# Mutating a nanobody against an archaeal Lrp/AsnC regulator

The starting design was a nanobody (VHH) set against a helix and a neighbouring strand of its target, an archaeal transcriptional regulator of the Lrp/AsnC family.

Target sequence: MLSAYVLINTEAGKEKEVLDSLNSNDSVVDVSIVYGQYDLIAKVFLDDASDLPSFIMETIRPIGGITGTSTLLAAYDPSSA

Starting design: QVQLQESGGGLVQAGGSLRLSCAASGTSFGIDYNGWYRQAPGKERELVAGINSDGSIYYADSVKSRFTISRDNAKNTVYLQMNSLKPEDTAVYYCAALDSASGMYDYWGQGTQVTVSS

Predicted structure:
């Protein structure tokens, strides 16, 4: 099991709808609307790193309102010990 | 930087076929996933087919057995063969790519219209 942080931009005014959709997904551990270069950050748990491209493109990106994503794979996550 | 260009859309009668193409250009090293999405007026965008770099393939239930995704790595081109088309398949079709060379960043084409008349 490993974790990733998905950085998400949205259409203006869609942040809450995207947050609600992300919170309904079992792989999403936490999600916040944030200030800065991105509109949201979501922490996700996956069984295998090879699942990450499919998760981003099959589960995250289809959510209405998302305009872009960038993902950071955690090198170490003490919470998954 | 990856640029994606769709082609092959158009008007077709129900029961017909179309083949969409998505050519990738620019620095496309590290493409991990290619997908075809569609969006009909007033509807949410949906993923209809995807192909992972490991060869794994996804189809939405609504298009399974009728659509076939394939990739030609030598041409950096992804195809969507659409057979037995239905009016419900009418949408703008978008090609997308996930590129690990740019921090697992997703890229999108401008879309191509597919219209299926009854």

Numbering runs sequentially along each chain and follows no antibody scheme. The binder's D32 and Y33 in CDR1, N52 and Y58 in CDR2, and L98 in CDR3 lay along the target helix from P53 to E58. Its framework residues Y37, R45, L47 and W108 gathered around target M57, E58 and R61, while CDR3 also reached the target strand from T69 to T71. All structures and effects on binding described here came from computation, not experiment.

## 1. L98→P/D106→E

The first variant carried two CDR3 mutations. Binder L98 had rested against target P53, I56 and M57, while binder D106 had touched target M57, formed a salt bridge with R61 and hydrogen-bonded to T69. The predicted outcome for binding was a decline.

No reliable pose emerged. Proline may have distorted the loop, or the longer glutamate may have misplaced its charge, but the two effects could not be separated.

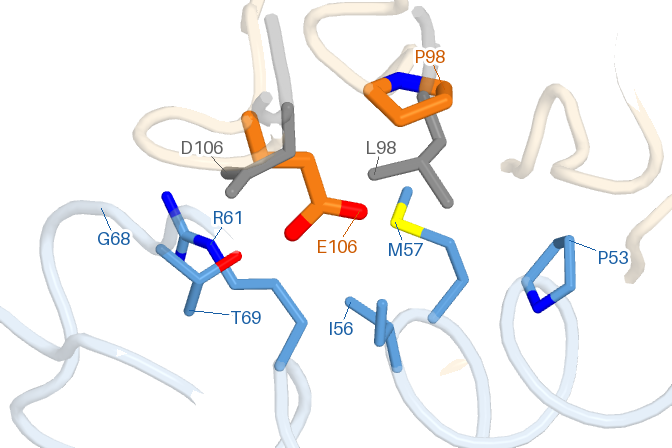
L98→P/D106→E is laid onto the earlier pose, with old side chains gray, new ones orange, and target P53, I56, M57, R61, G68 and T69 blue. These views use one predicted model apiece and draw its polar contacts as dashes; a bond that most other predictions lack is treated as absent in the text.

## 2. Y33→G

Binder Y33 covered target P53, S54, M57 and E58 and hydrogen-bonded to E58. By the prediction, Y33→G probably impaired binding.

The variant could not be placed with confidence. Glycine has no side chain, so the likely cost was the loss of the ring's broad contact with the helix, with nothing to compensate.

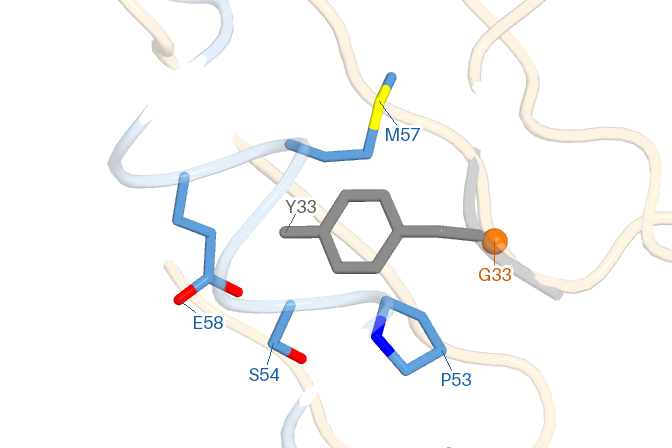
Y33→G is overlaid on the earlier pose beside target P53, S54, M57 and E58.

## 3. M104→R

In CDR3, M104 leaned on target T71. Relative to the running best, M104→R was predicted to bind about the same, and it was not kept.

Arginine touched target L52 as well as T71, and binder D106 gained packing against target T69. The aliphatic stem of arginine probably stood in for methionine.

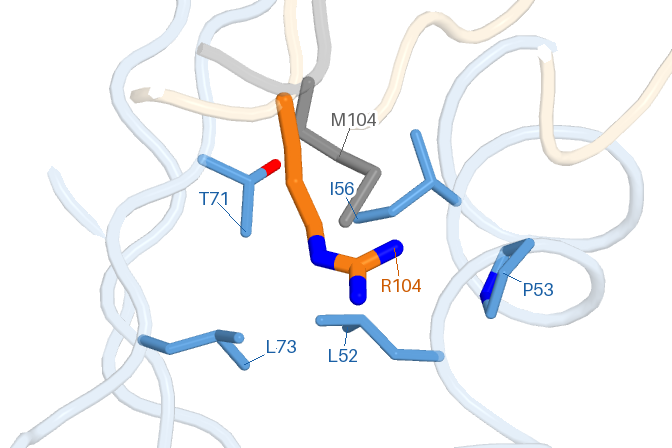
M104→R is shown with target L52, P53, I56, T71 and L73.

## 4. Y33→G/Y58→K

This variant again removed the binder's Y33 ring from the target helix and also replaced Y58, which lay against target E58. In the computed assessment it outperformed the running best, and both mutations were carried forward.

Binder K58 formed a salt bridge with target E58, and the G33 backbone hydrogen-bonded to target R61. Binder Y37 also engaged that arginine, and L47 met target M57. In exchange, binder L98 left target M57, and D106 lost its earlier hydrogen bonds to target T69. Since Y33→G alone had fared worse, lysine made the difference in that background, perhaps by supporting a shifted pose. Y58→K was not tried alone.

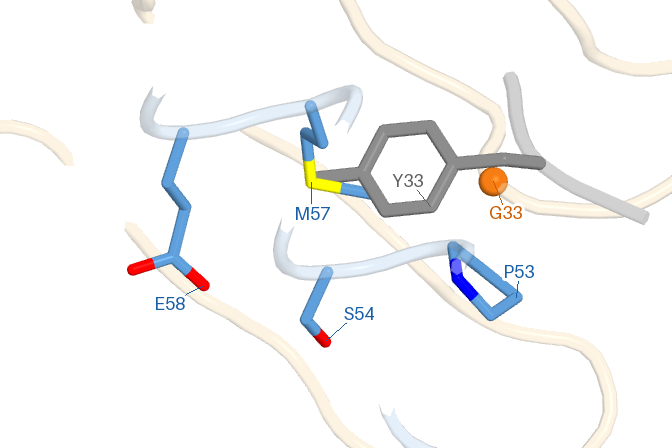
The Y33→G mutation is shown with target P53, S54, M57 and E58.

## 5. N52→S

In CDR2, N52 hydrogen-bonded to target S54. After N52→S, the binder ended up with far worse predicted binding.

Serine lost that bond and only grazed target M57. It was probably too short to span the gap that the asparagine amide had bridged.

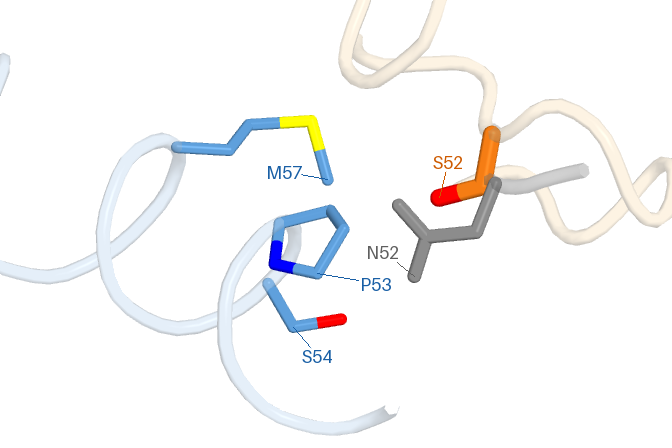
N52→S appears beside target P53, S54 and M57.

## 6. Y105→K

The ring of Y105 in CDR3 lay against target S70. With Y105→K, predicted binding improved, and the variant became the running best.

Lysine made only faint contact with target T69 and S70, so the contacts did not explain the gain. Longer-range attraction to this acidic target was one possibility.

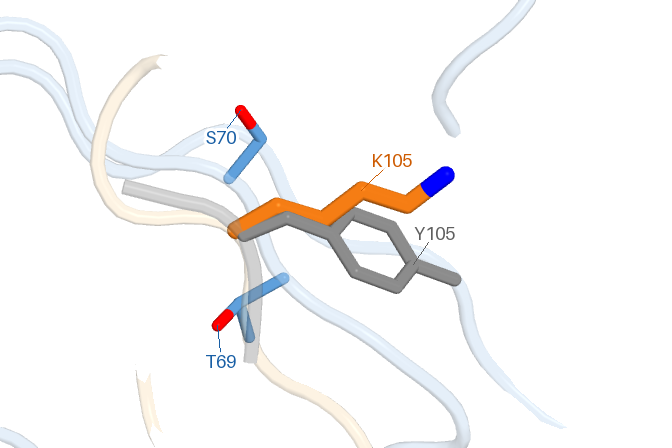
Y105→K appears beside target T69 and S70.

## 7. G35→D

G35 in CDR1, which only brushed target R61, was changed to aspartate. The computed outcome was a steep decline in binding.

Aspartate formed a salt bridge with target R61, and CDR3 picked up packing elsewhere. However, binder Y37 lost its hydrogen bond to that arginine and its packing on target M57, while binder D32 left target P53. The added side chain probably crowded an arrangement worth more than the new charge pair.

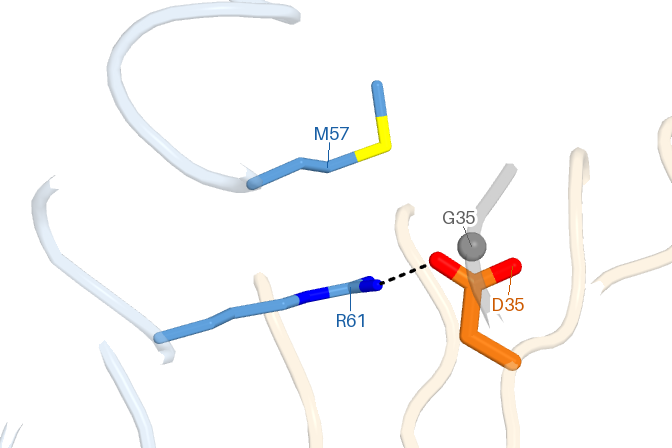
G35→D is shown with target M57 and R61.

## 8. G35→Y

The same binder glycine, at the edge of target R61, was replaced by tyrosine. G35→Y was predicted to impair binding severely.

There was no dependable pose to inspect. A large ring plausibly could not fit where glycine had left room for the target's arginine.

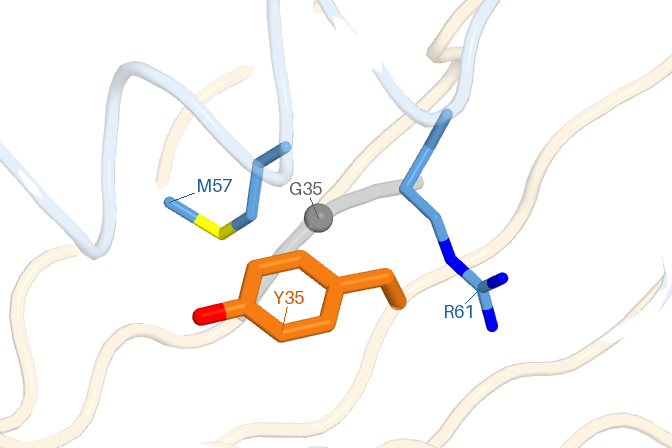
G35→Y is shown with target M57 and R61.

## 9. A97→P

At the base of CDR3, A97 made marginal contact with target R61. Relative to the running best, A97→P was expected to bind far worse.

Its placement was uncertain. Proline lacks a backbone NH and restricts backbone angles, so it may have disturbed the strand leading into the loop.

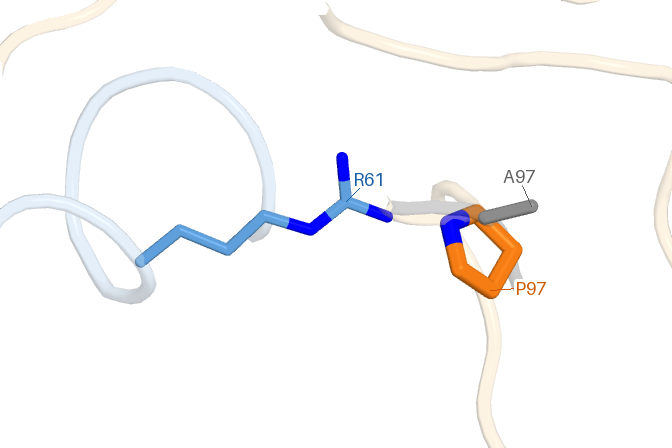
A97→P is laid onto the earlier pose near target R61.

## 10. A96→S

Binder A96 sat against target R61. When A96→S was assessed, the modelled binder underperformed the running best.

Serine kept the packing and added a hydrogen bond to the arginine. Taking a hydroxyl out of water may have cost more than that bond returned.

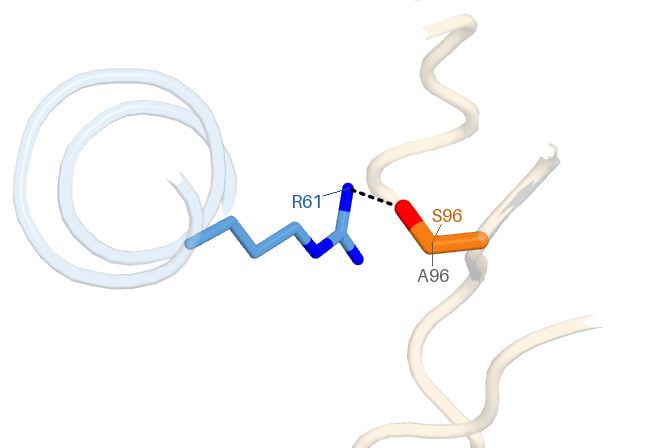
A96→S appears beside target R61.

## 11. G35→Q

Binder G35, still scarcely touching target R61, next became glutamine. The binder ended up far weaker in the prediction.

Glutamine hydrogen-bonded to target R61, and binder K105, D106 and W108 gained packing. Yet binder D32 and Y37 lost their packing on target P53 and M57, respectively, and binder R45 lost its bond to the target's R61 backbone. Acidic, aromatic and neutral polar replacements had all fared badly, suggesting that space was the constraint.

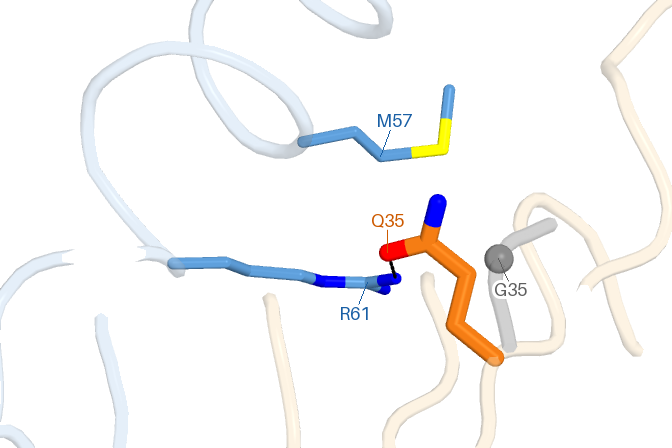
G35→Q is shown with target M57 and R61.

## 12. D106→G

In the running best, D106 formed a salt bridge with target R61 and lay against target T69, pairing with it backbone to backbone. With D106→G, computed binding weakened sharply.

No trustworthy pose resulted. Glycine removed the charge and probably loosened a stretch of CDR3 that linked the target's helix and strand.

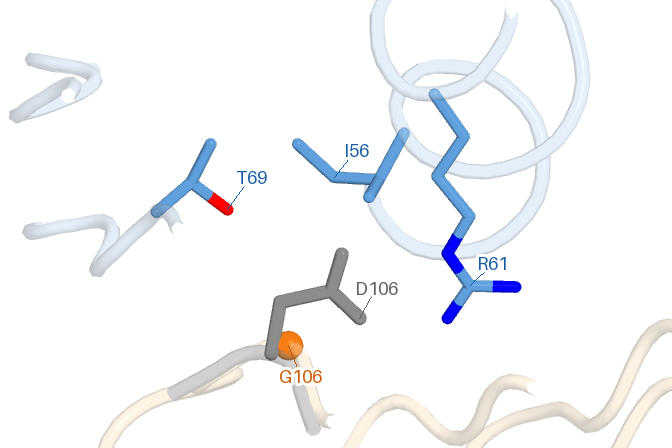
D106→G is overlaid on the earlier pose with target I56, R61 and T69.

## 13. M104→Y

Binder M104, which by now touched target L52 and paired with the backbone of target T71, was changed to tyrosine. The predicted outcome was an improvement, and the mutation was kept.

Tyrosine lay against both target L52 and L73, although the backbone bond was gone. Its broad ring probably covered this hydrophobic patch better than a flexible chain could.

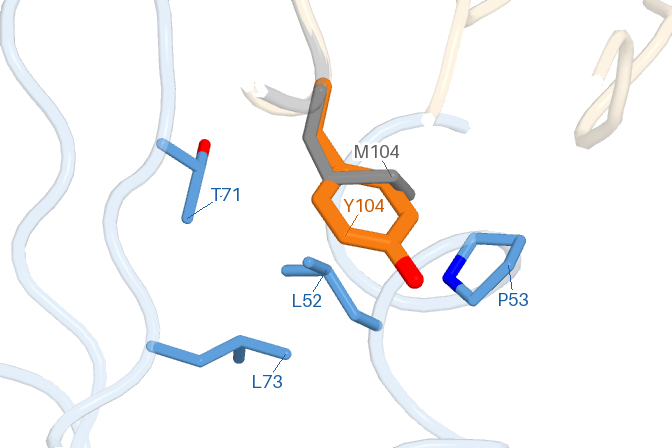
M104→Y is shown with target L52, P53, T71 and L73.

## 14. Y104→F

This mutation took the hydroxyl off the binder ring that touched target L52 and L73. As modelled, Y104→F probably made no difference to binding, so tyrosine stayed.

Phenylalanine retained both leucines and added packing and a backbone hydrogen bond with target T71. The ring, more than the hydroxyl, seemed to matter.

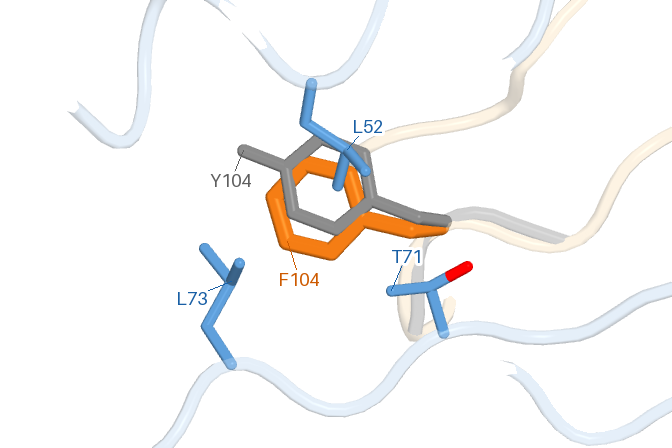
Y104→F is shown with target L52, T71 and L73.

## 15. N52→E/K105→I

Binder N52 hydrogen-bonded to target S54, while K105 skimmed target T69 and S70. Relative to the running best, N52→E/K105→I was predicted to bind worse.

Glutamate rested against target S54 and M57 without the hydrogen bond, and isoleucine remained as peripheral as lysine. Binder Y104 gained packing and a backbone bond with target T71. The lost bond or the more negative net charge could have been responsible, but neither mutation was isolated.

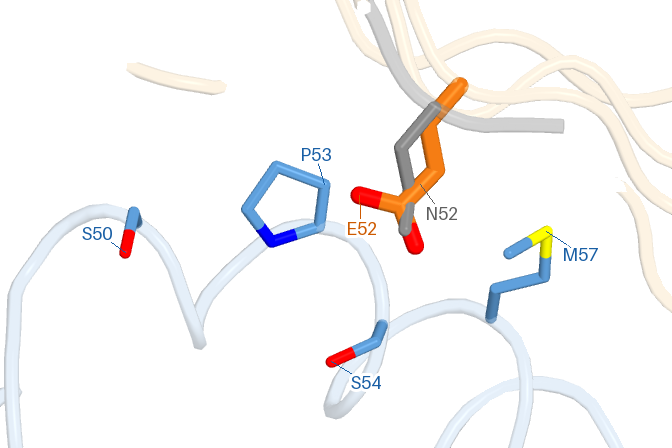
The N52→E mutation appears with target S50, P53, S54 and M57.

## 16. N52→S

Serine was tried again in place of binder N52, the partner of target S54, now with Y104 present. In the computed comparison, this variant underperformed the running best.

Serine made only glancing contact with target P53, S54 and M57. Every replacement at this position had lost the hydrogen bond, which supported the inference that it mattered.

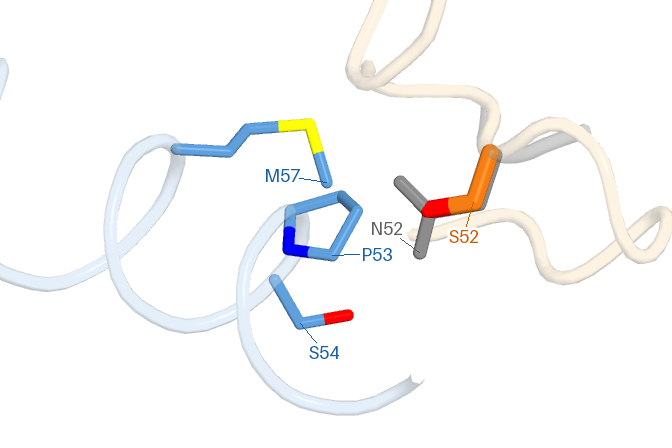
N52→S is shown with target P53, S54 and M57.

## 17. N34→V

In CDR1, N34 lay at the fringe of target M57 and R61. As for N34→V, predicted binding ended up about where it had been, and asparagine was retained.

Valine touched the same residues just as lightly, suggesting that this side chain contributed little to the interface.

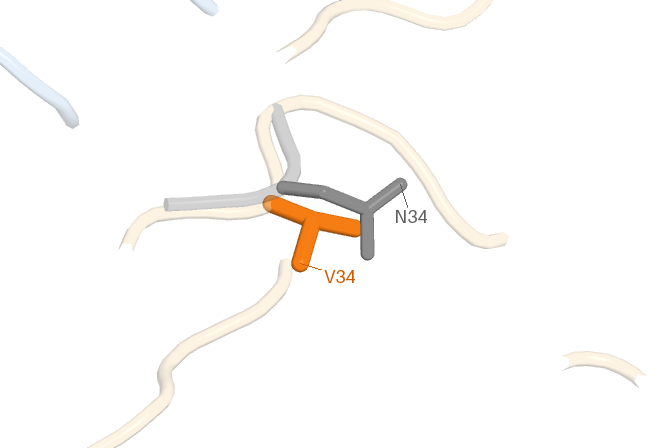
N34→V is shown with no target residue close enough to be drawn.

## 18. G103→D

In CDR3, G103 used its backbone to hydrogen-bond with target S70 and T71. With G103→D, modelled binding improved, giving a new running best.

Aspartate kept the backbone pairing with target T71, lost the bond to S70 and settled against L72. The extra packing or a less flexible loop may have helped, as no salt bridge appeared.

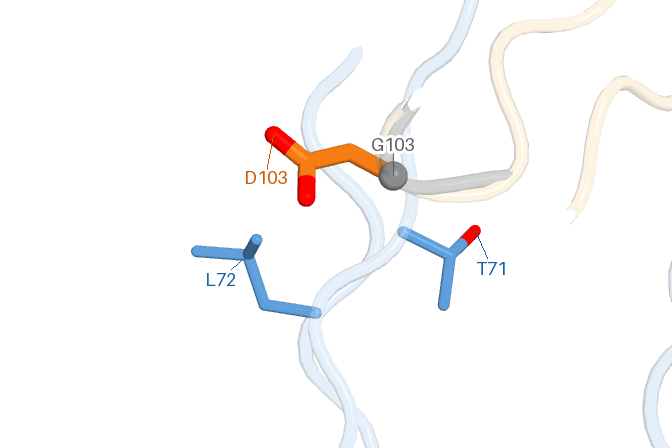
G103→D appears beside target T71 and L72.

## The final design and what the target favored

The best design overall carried Y33→G/Y58→K/G103→D/M104→Y/Y105→K. It was predicted to bind far better than the start, with a confidently modelled interface.

Final design: QVQLQESGGGLVQAGGSLRLSCAASGTSFGIDGNGWYRQAPGKERELVAGINSDGSIKYADSVKSRFTISRDNAKNTVYLQMNSLKPEDTAVYYCAALDSASDYKDYWGQGTQVTVSS

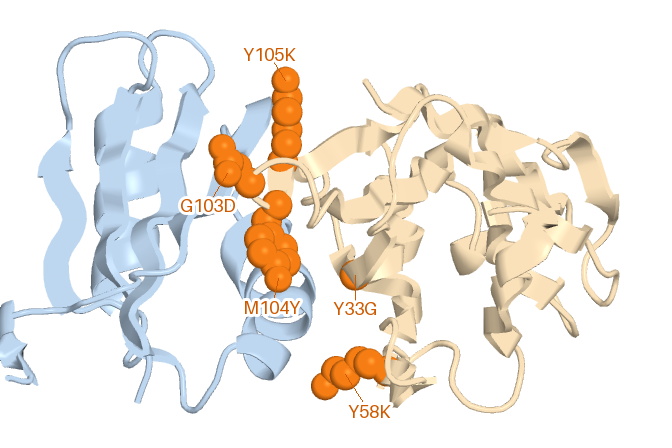
The final complex is shown with the target pale blue, the binder pale orange and the side chains that differ from the start as orange spheres.

The predictions favored a binder that enclosed target R61, with an aspartate at 106 for the salt bridge, packing from Y37, A96 and W108, and hydrogen bonds from Y37, R45 and the G33 backbone. Along the helix, they favored asparagine at binder position 52 for target S54, and lysine at 58 beside target E58, though that salt bridge was not evident in the final model. Glycine at 33 was favored only alongside this lysine. Binder L47 and L98 supplied hydrophobic contact with target M57, P53 and I56.

Along the strand, the favored CDR3 paired its backbone with target T69 and T71, set D103 against target L72, and offered an aromatic ring at 104 to target L52 and L73. Lysine was preferred to tyrosine at binder position 105, for unclear reasons.

The predictions argued against giving the binder a side chain at 35, a hydroxyl at 96 or proline at the base of CDR3, and against removing N52 or D106. Near target R61, they favored leaving room over adding another polar side chain.